Engineer: The site on this luciferase-like domain-containing protein from Actinomycetes mixes greasy side chains with hydroxyls and charges. How can a nanobody cover the greasy ones without stranding the polar ones away from water?

The target sequence is MPLPSAPLRKLGFLTIGLFDETDPRRGHESTLEIIQLGEHSEGPGERLWYGGGSLGSARWAGEHGMNFLISSVVKAEGGTDFADIQQSHIHAFRAAHPDGERARVSQGLVVIPTDSATADQRARYEEYAAKRLPRTTTPQGPAGLLFSPDFVGTANEIAERLYDHAAFREVDEVAFALPFTFEHDDYVQILTDIATALGPALGWRP

The starting nanobody is EVQLVESGGGLVQAGGSLRLSCVASGIDLSDHFLAWYRQPPGNERDWVATIYGDSSLYADSVKGRFTVSRDNAKNTLYLQMNSLEPEDTATYYCWDFFLNIWGQGTLVTVSS

This is the structural model for those sequences.
Amino acid sequence: MPLPSAPLRKLGFLTIGLFDETDPRRGHESTLEIIQLGEHSEGPGERLWYGGGSLGSARWAGEHGMNFLISSVVKAEGGTDFADIQQSHIHAFRAAHPDGERARVSQGLVVIPTDSATADQRARYEEYAAKRLPRTTTPQGPAGLLFSPDFVGTANEIAERLYDHAAFREVDEVAFALPFTFEHDDYVQILTDIATALGPALGWRP
Amino acid sequence: EVQLVESGGGLVQAGGSLRLSCVASGIDLSDHFLAWYRQPPGNERDWVATIYGDSSLYADSVKGRFTVSRDNAKNTLYLQMNSLEPEDTATYYCWDFFLNIWGQGTLVTVSS
Repeated sequence: MPLPSAPLRKLGFLTIGLFDETDPRRGHESTLEIIQLGEHSEGPGERLWYGGGSLGSARWAGEHGMNFLISSVVKAEGGTDFADIQQSHIHAFRAAHPDGERARVSQGLVVIPTDSATADQRARYEEYAAKRLPRTTTPQGPAGLLFSPDFVGTANEIAERLYDHAAFREVDEVAFALPFTFEHDDYVQILTDIATALGPALGWRP
Repeated sequence: EVQLVESGGGLVQAGGSLRLSCVASGIDLSDHFLAWYRQPPGNERDWVATIYGDSSLYADSVKGRFTVSRDNAKNTLYLQMNSLEPEDTATYYCWDFFLNIWGQGTLVTVSS
């Protein structure tokens, strides 16, 4: 039985698109990446968020005192396990950050809860995940990218897998990446199950 | 800044109908995931309905009786409640999932 993580304090959302490994721009990663050089808010104390998928970008965000969104698509950089790689980015970010272990990290994840899904929805979600499975264990393309597993299942099944996830155990904030290719009915179902079932199973309350 | 304001609550007899409104200011609701929740007296908030784009989903207890809708021109979320039962008595809240903000609520009382 893996150790339970702290109750999930914050839940966020990203749009996730297909990665094209032939595109030379880093902004084509499947996660939200925001770089705001030289811009700072003097208002209610909000820090800039930086999204990244490499050890280099994790260190850079930490050195600049930012909040860090760890990508659901990462450079393997010699690693073989997606969760361990995300964990290493969290550690690199916090080690470089002036706030250390208190620096805010949000973990990019792909979840597709099926609690209220129709049989057709469930079959399509399982097929989607099955087609992407090789990308989660074998680095893809010249950049050597690994993709987050697509966690398809009931809220309880997904929560059980997340509590066993090395990186998830390090954070109290997540950012769920939603596939671009689903229909509005799918998004309503998925987001509703996140809000009413998965979030609560992870200790999150709105 | 950003606010959600519910209105339209009141006292209604069982079997009656009522329409709630949630007006947003400071944001454009058109691309947002929106929900209605309700809090019966002495209980926790319960999910009622969600809407994203033209797609919606309902709690089993309200299916067929309640309809959620949105008027983007008025930046307003609606909840049409028909065939009301005393068990529908609650304070009704609108909620924006992406911003995690709530309105202040509007009380609905269904008398037998």

Analyst: We can compare replacements, though every structure and binding outcome here is predicted by a model rather than measured. Numbering is sequential along each chain and follows no antibody scheme.

Engineer: In the binder's CDR2 loop, Thr50 hydrogen-bonds to Thr192 on a target helix. What does T50N do?

Analyst: It scores far below the starting design and has no reliable pose. Asparagine can also form hydrogen bonds, but probably holds its polar group in an unsuitable position.

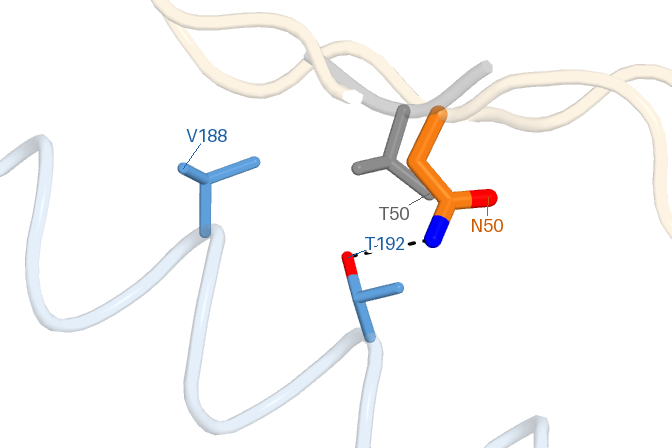
T50N near target Val188 and Thr192, with the old side chain gray, the new one orange and target residues blue. The close-ups each come from a single predicted structure, whose polar contacts are dashed; some don't hold up in repeat predictions, and the text doesn't count them.

Engineer: Leu57, also in CDR2, rests against target Thr192. How about L57V?

Analyst: The calculation strongly disfavors it and cannot place the binder confidently. Valine is shorter and branches next to the backbone, so it may lack the reach.

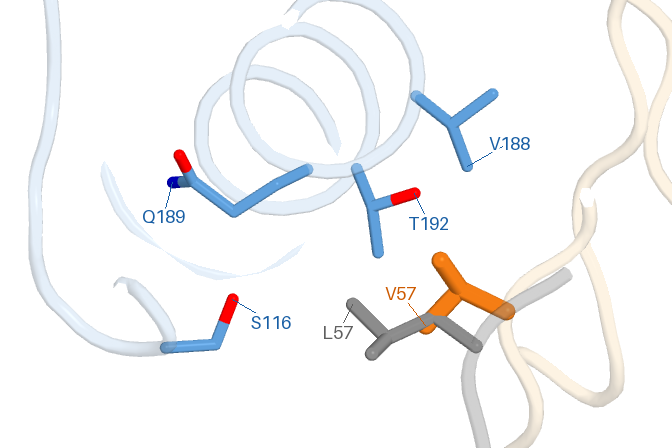
L57V beside target Ser116, Val188, Gln189 and Thr192.

Engineer: CDR2's Ser55 touches target His184, Asp185 and Val188, hydrogen-bonding to both the side chain and backbone of Asp185. What happens with S55Y?

Analyst: This candidate is a much poorer predicted binder, with no dependable pose. Tyrosine likely carries its hydroxyl too far out to reproduce serine's close bonds.

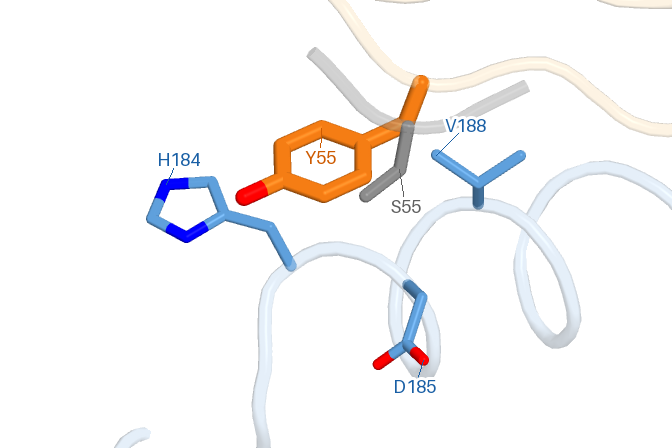
S55Y with target His184, Asp185 and Val188.

Engineer: G53T+L57F changes CDR2's Gly53, which has no steady target contact, and the leucine against target Thr192. How does the pair fare?

Analyst: It is predicted to diminish binding sharply, leaving the binder's placement uncertain. Lost glycine flexibility or added ring bulk could be responsible; the pair cannot separate them.

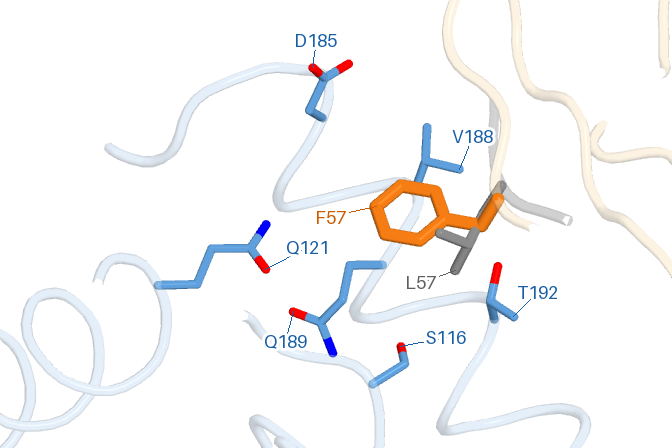
L57F from the paired candidate, with target residues including Ser116, Val188 and Thr192.

Engineer: In CDR1, Phe33 lies against Leu191 of the target helix. And F33L?

Analyst: It is predicted to be harmless but no improvement, so the start remains the working design. Leu33 still meets Leu191, although binder Phe97 loses contact with target Trp204. An aromatic ring seems dispensable at 33.

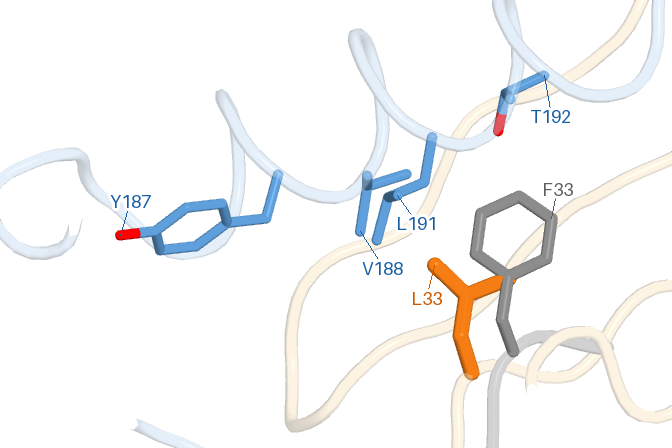
F33L facing target Tyr187, Val188, Leu191 and Thr192.

Engineer: What about L57F alone, replacing the leucine that touches target Thr192?

Analyst: It scores far below the working design, and no convincing pose emerges. This replacement thus does damage without G53T, perhaps because a broad, rigid ring fits badly beside the helix.

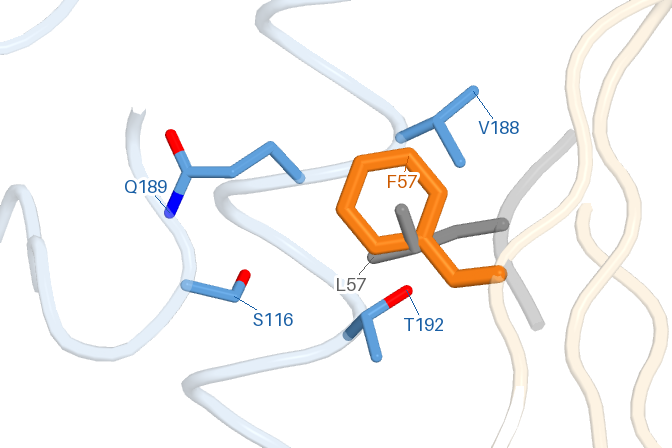
L57F near target Ser116, Val188, Gln189 and Thr192.

Engineer: T50V puts a methyl in place of the hydroxyl on the threonine bonded to target Thr192. What follows?

Analyst: Predicted binding falls steeply, and the pose is unresolved. Valine keeps the shape and asparagine the polarity, so the position apparently needs a precisely placed hydroxyl.

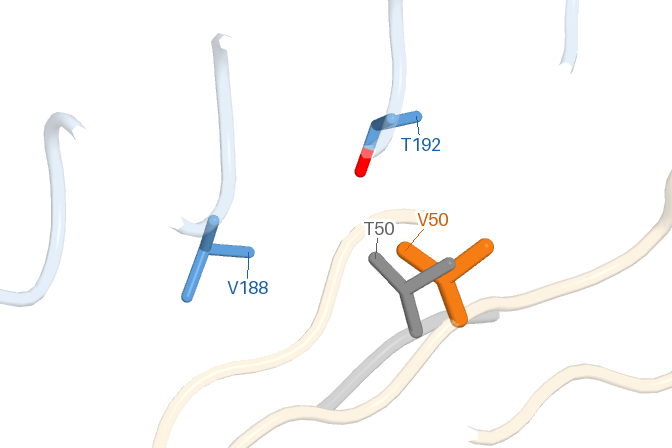
T50V opposite target Val188 and Thr192.

Engineer: CDR3's Phe97 contacts target strand residues Leu11 and Phe13, plus Leu191, Ile194, Ala195 and Trp204. How does F97V compare?

Analyst: It is a poorer predicted binder, without a trustworthy pose. Valine is greasy but probably too small to span this hydrophobic patch.

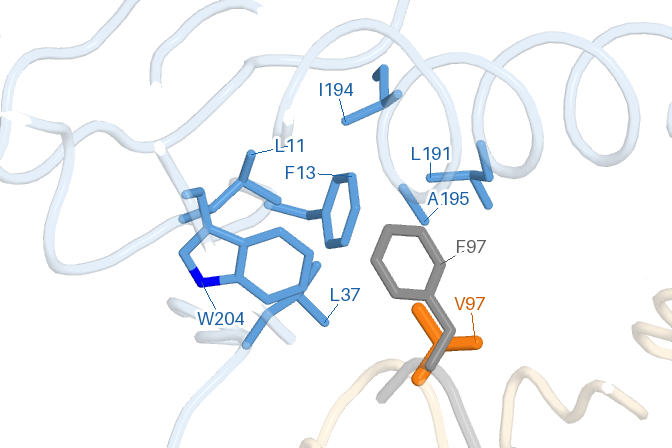
F97V among target residues including Leu11, Phe13, Leu191 and Trp204.

Engineer: And F97S, at the same patch?

Analyst: The calculation disfavors it heavily, and its contacts cannot be assigned. Serine gives up hydrophobicity as well as size, which may explain a larger penalty than valine's.

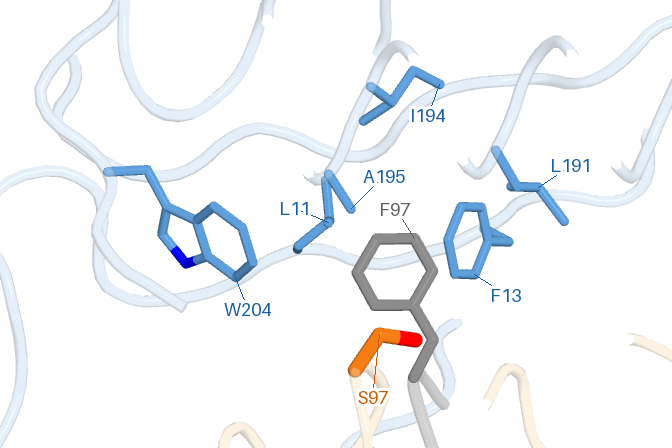
F97S with target Leu11, Phe13, Leu191, Ile194, Ala195 and Trp204.

Engineer: F33H exchanges the ring against target Leu191 for an imidazole. What is the result?

Analyst: It is predicted to be very harmful, with no settled pose. Histidine's polar nitrogens may be costly to bury beside leucine. The working design is still the start.

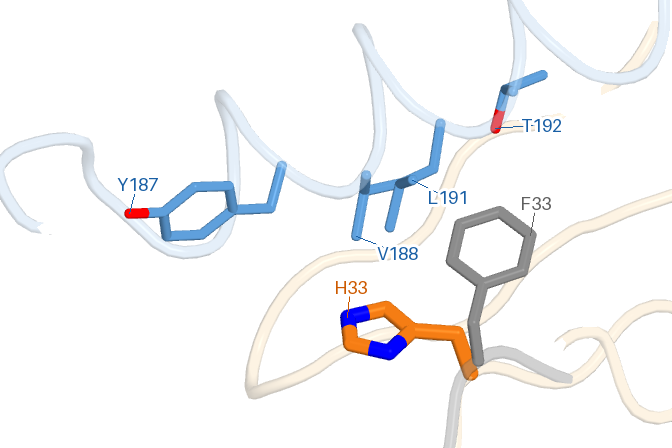
F33H laid onto the earlier design's pose, near target Tyr187, Val188, Leu191 and Thr192.

Engineer: CDR1's Asp31 makes no steady target contact, while CDR2's Ser56 grazes target Val188. What about D31K+S56W?

Analyst: The pair is predicted to boost binding and becomes the working design. Lys31 has no steady partner, and Trp56 only brushes target Asp185 and Val188. The pose shifts: binder Phe33 gains contact with Val188, binder Tyr52 and Ser55 lose it, and Tyr52 also leaves target Tyr187. These contacts don't explain the gain, and neither replacement can take sole credit.

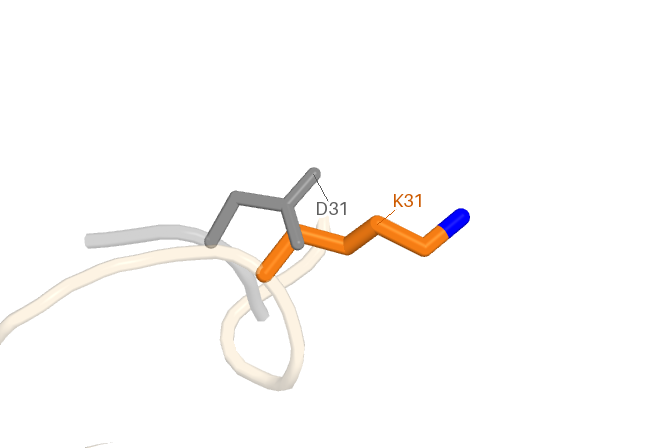
D31K, with no target residue close enough to draw.

Engineer: CDR2's Tyr52 now leans on target His184, and Trp56 skims Asp185 and Val188. How does Y52W+W56T do?

Analyst: It scores far below the working design. Trp52 hydrogen-bonds to His184 through backbone and touches target His184, Val188 and Leu191, while Thr56 has no lasting contact. In the shifted pose, binder Phe33, Thr50 and Ser55 lose their packing against target Tyr187, Val188 and His184, respectively. The larger ring may displace its neighbors, or losing Trp56 may matter.

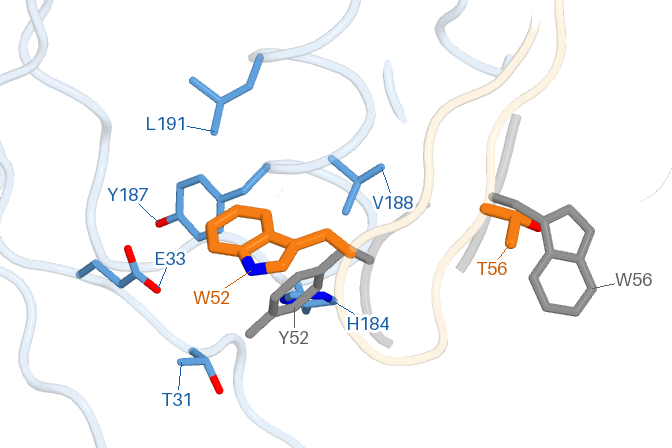
Y52W+W56T with target residues including His184, Tyr187, Val188 and Leu191.

Engineer: Asp28 in CDR1 has no regular partner on the target. What does D28P do?

Analyst: It is disfavored by the calculation. Pro28 makes no steady contact either, though binder Ser55 regains target Val188. The contacts offer no explanation; proline might constrain the loop awkwardly.

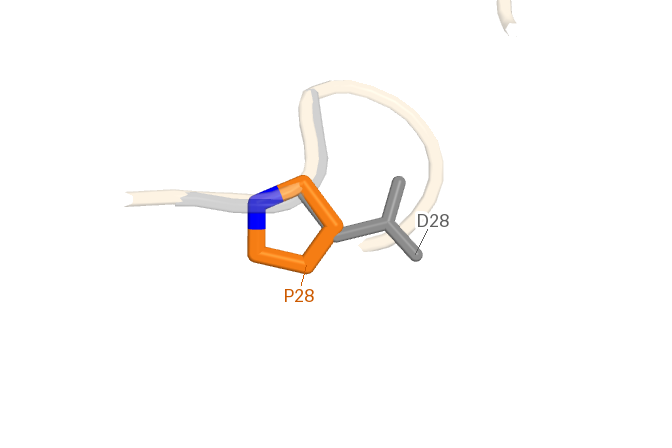
D28P, with the old binder laid onto the new pose and no target residue near enough to draw.

Engineer: Leu99 in CDR3 also lacks a steady target contact. And L99F?

Analyst: That candidate is a far poorer predicted binder. Phe99 just grazes target Gly38, and the pose moves. Binder Tyr52 and Ser55 gain target Val188, and Phe97 gains Leu11, but binder Phe33 loses Tyr187 and Phe98 loses Leu191. The extra bulk may push the interface into a less suitable arrangement.

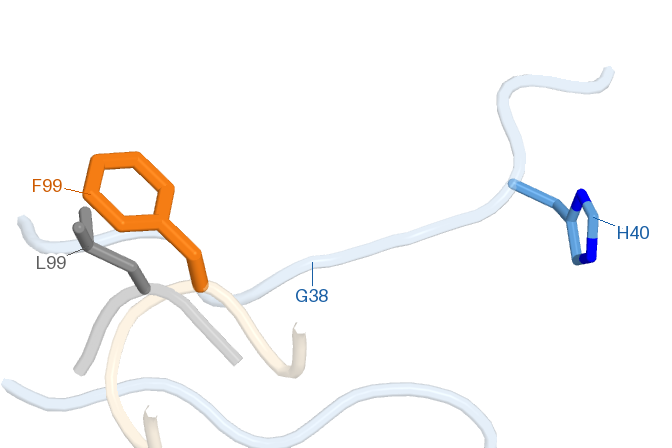
L99F near target Gly38 and His40.

Engineer: L57Q puts an amide where leucine meets target Thr192. How does it fare?

Analyst: The calculation favors it, and it joins D31K+S56W in the working design. Gln57 still rests on Thr192 and adds a hydrogen bond to Ser116 in a target loop. Unlike valine or phenylalanine, its slim, flexible chain seems able to fit here and reach a polar partner, although those two were assessed before D31K+S56W.

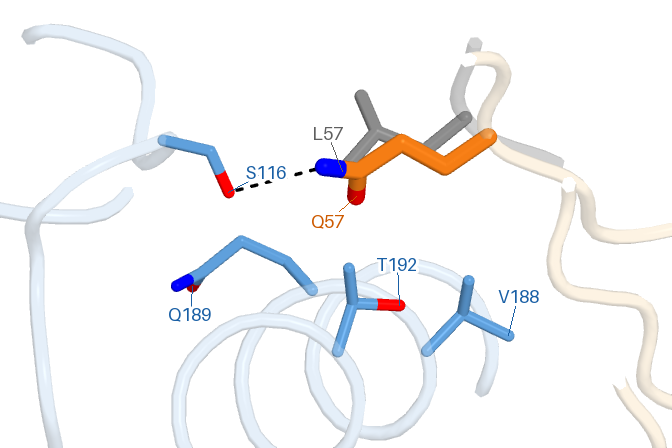
L57Q alongside target Ser116, Val188, Gln189 and Thr192.

Engineer: Binder Phe33 now contacts target Tyr187, Val188 and Leu191. What happens with F33A?

Analyst: It is predicted to be helpful and is carried forward. Ala33 scarcely reaches Leu191, while binder Tyr52 regains target Tyr187. Removing the ring may give Tyr52 room without introducing histidine's polarity.

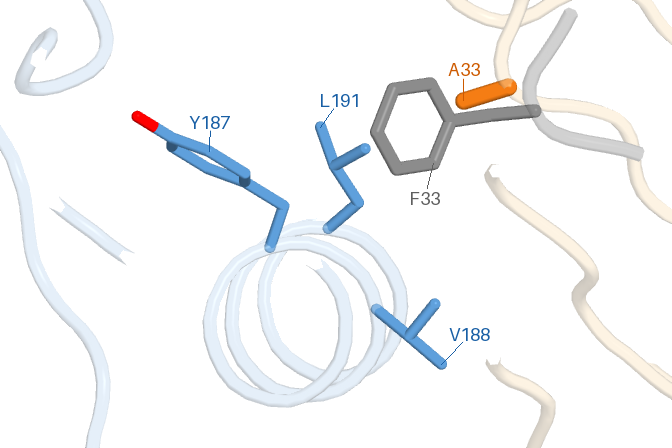
F33A facing target Tyr187, Val188 and Leu191.

Engineer: Which design comes out best overall?

Analyst: The one carrying D31K+F33A+S56W+L57Q, a far better predicted binder than the start, with a confidently modelled interface.

Its sequence is EVQLVESGGGLVQAGGSLRLSCVASGIDLSKHALAWYRQPPGNERDWVATIYGDSWQYADSVKGRFTVSRDNAKNTLYLQMNSLEPEDTATYYCWDFFLNIWGQGTLVTVSS

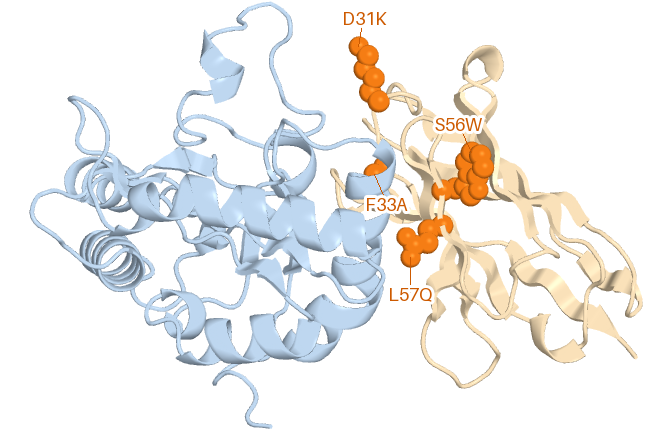
The whole final complex, with the target pale blue, the binder pale orange and side chains that differ from the start as orange spheres.

Engineer: So what does this target want from a binder?

Analyst: The predictions favor well-placed polar groups in CDR2: Thr50 bonding to target Thr192, small Ser55 to Asp185, and flexible Gln57 to Ser116. They also favor a large hydrophobic side chain at binder 97, against target Phe13, Leu191 and Ala195, and a small nonpolar one at 33. Lys31 and Trp56 are supported only as a pair.

Other binder residues extend the modelled interface, though none is varied alone: Tyr52 meets target His184 and Tyr187, Trp47 covers Thr192 and Thr196, Trp95 and Phe98 join the hydrophobic patch, and framework Tyr37, Arg45 and Trp102 gather around Pro206.

The predictions argue against asparagine or valine at 50, tyrosine at 55, valine or phenylalanine at 57, histidine at 33, and shrinking Phe97. They also disfavor Pro28 and Phe99, so a position without steady target contact is not necessarily free to change.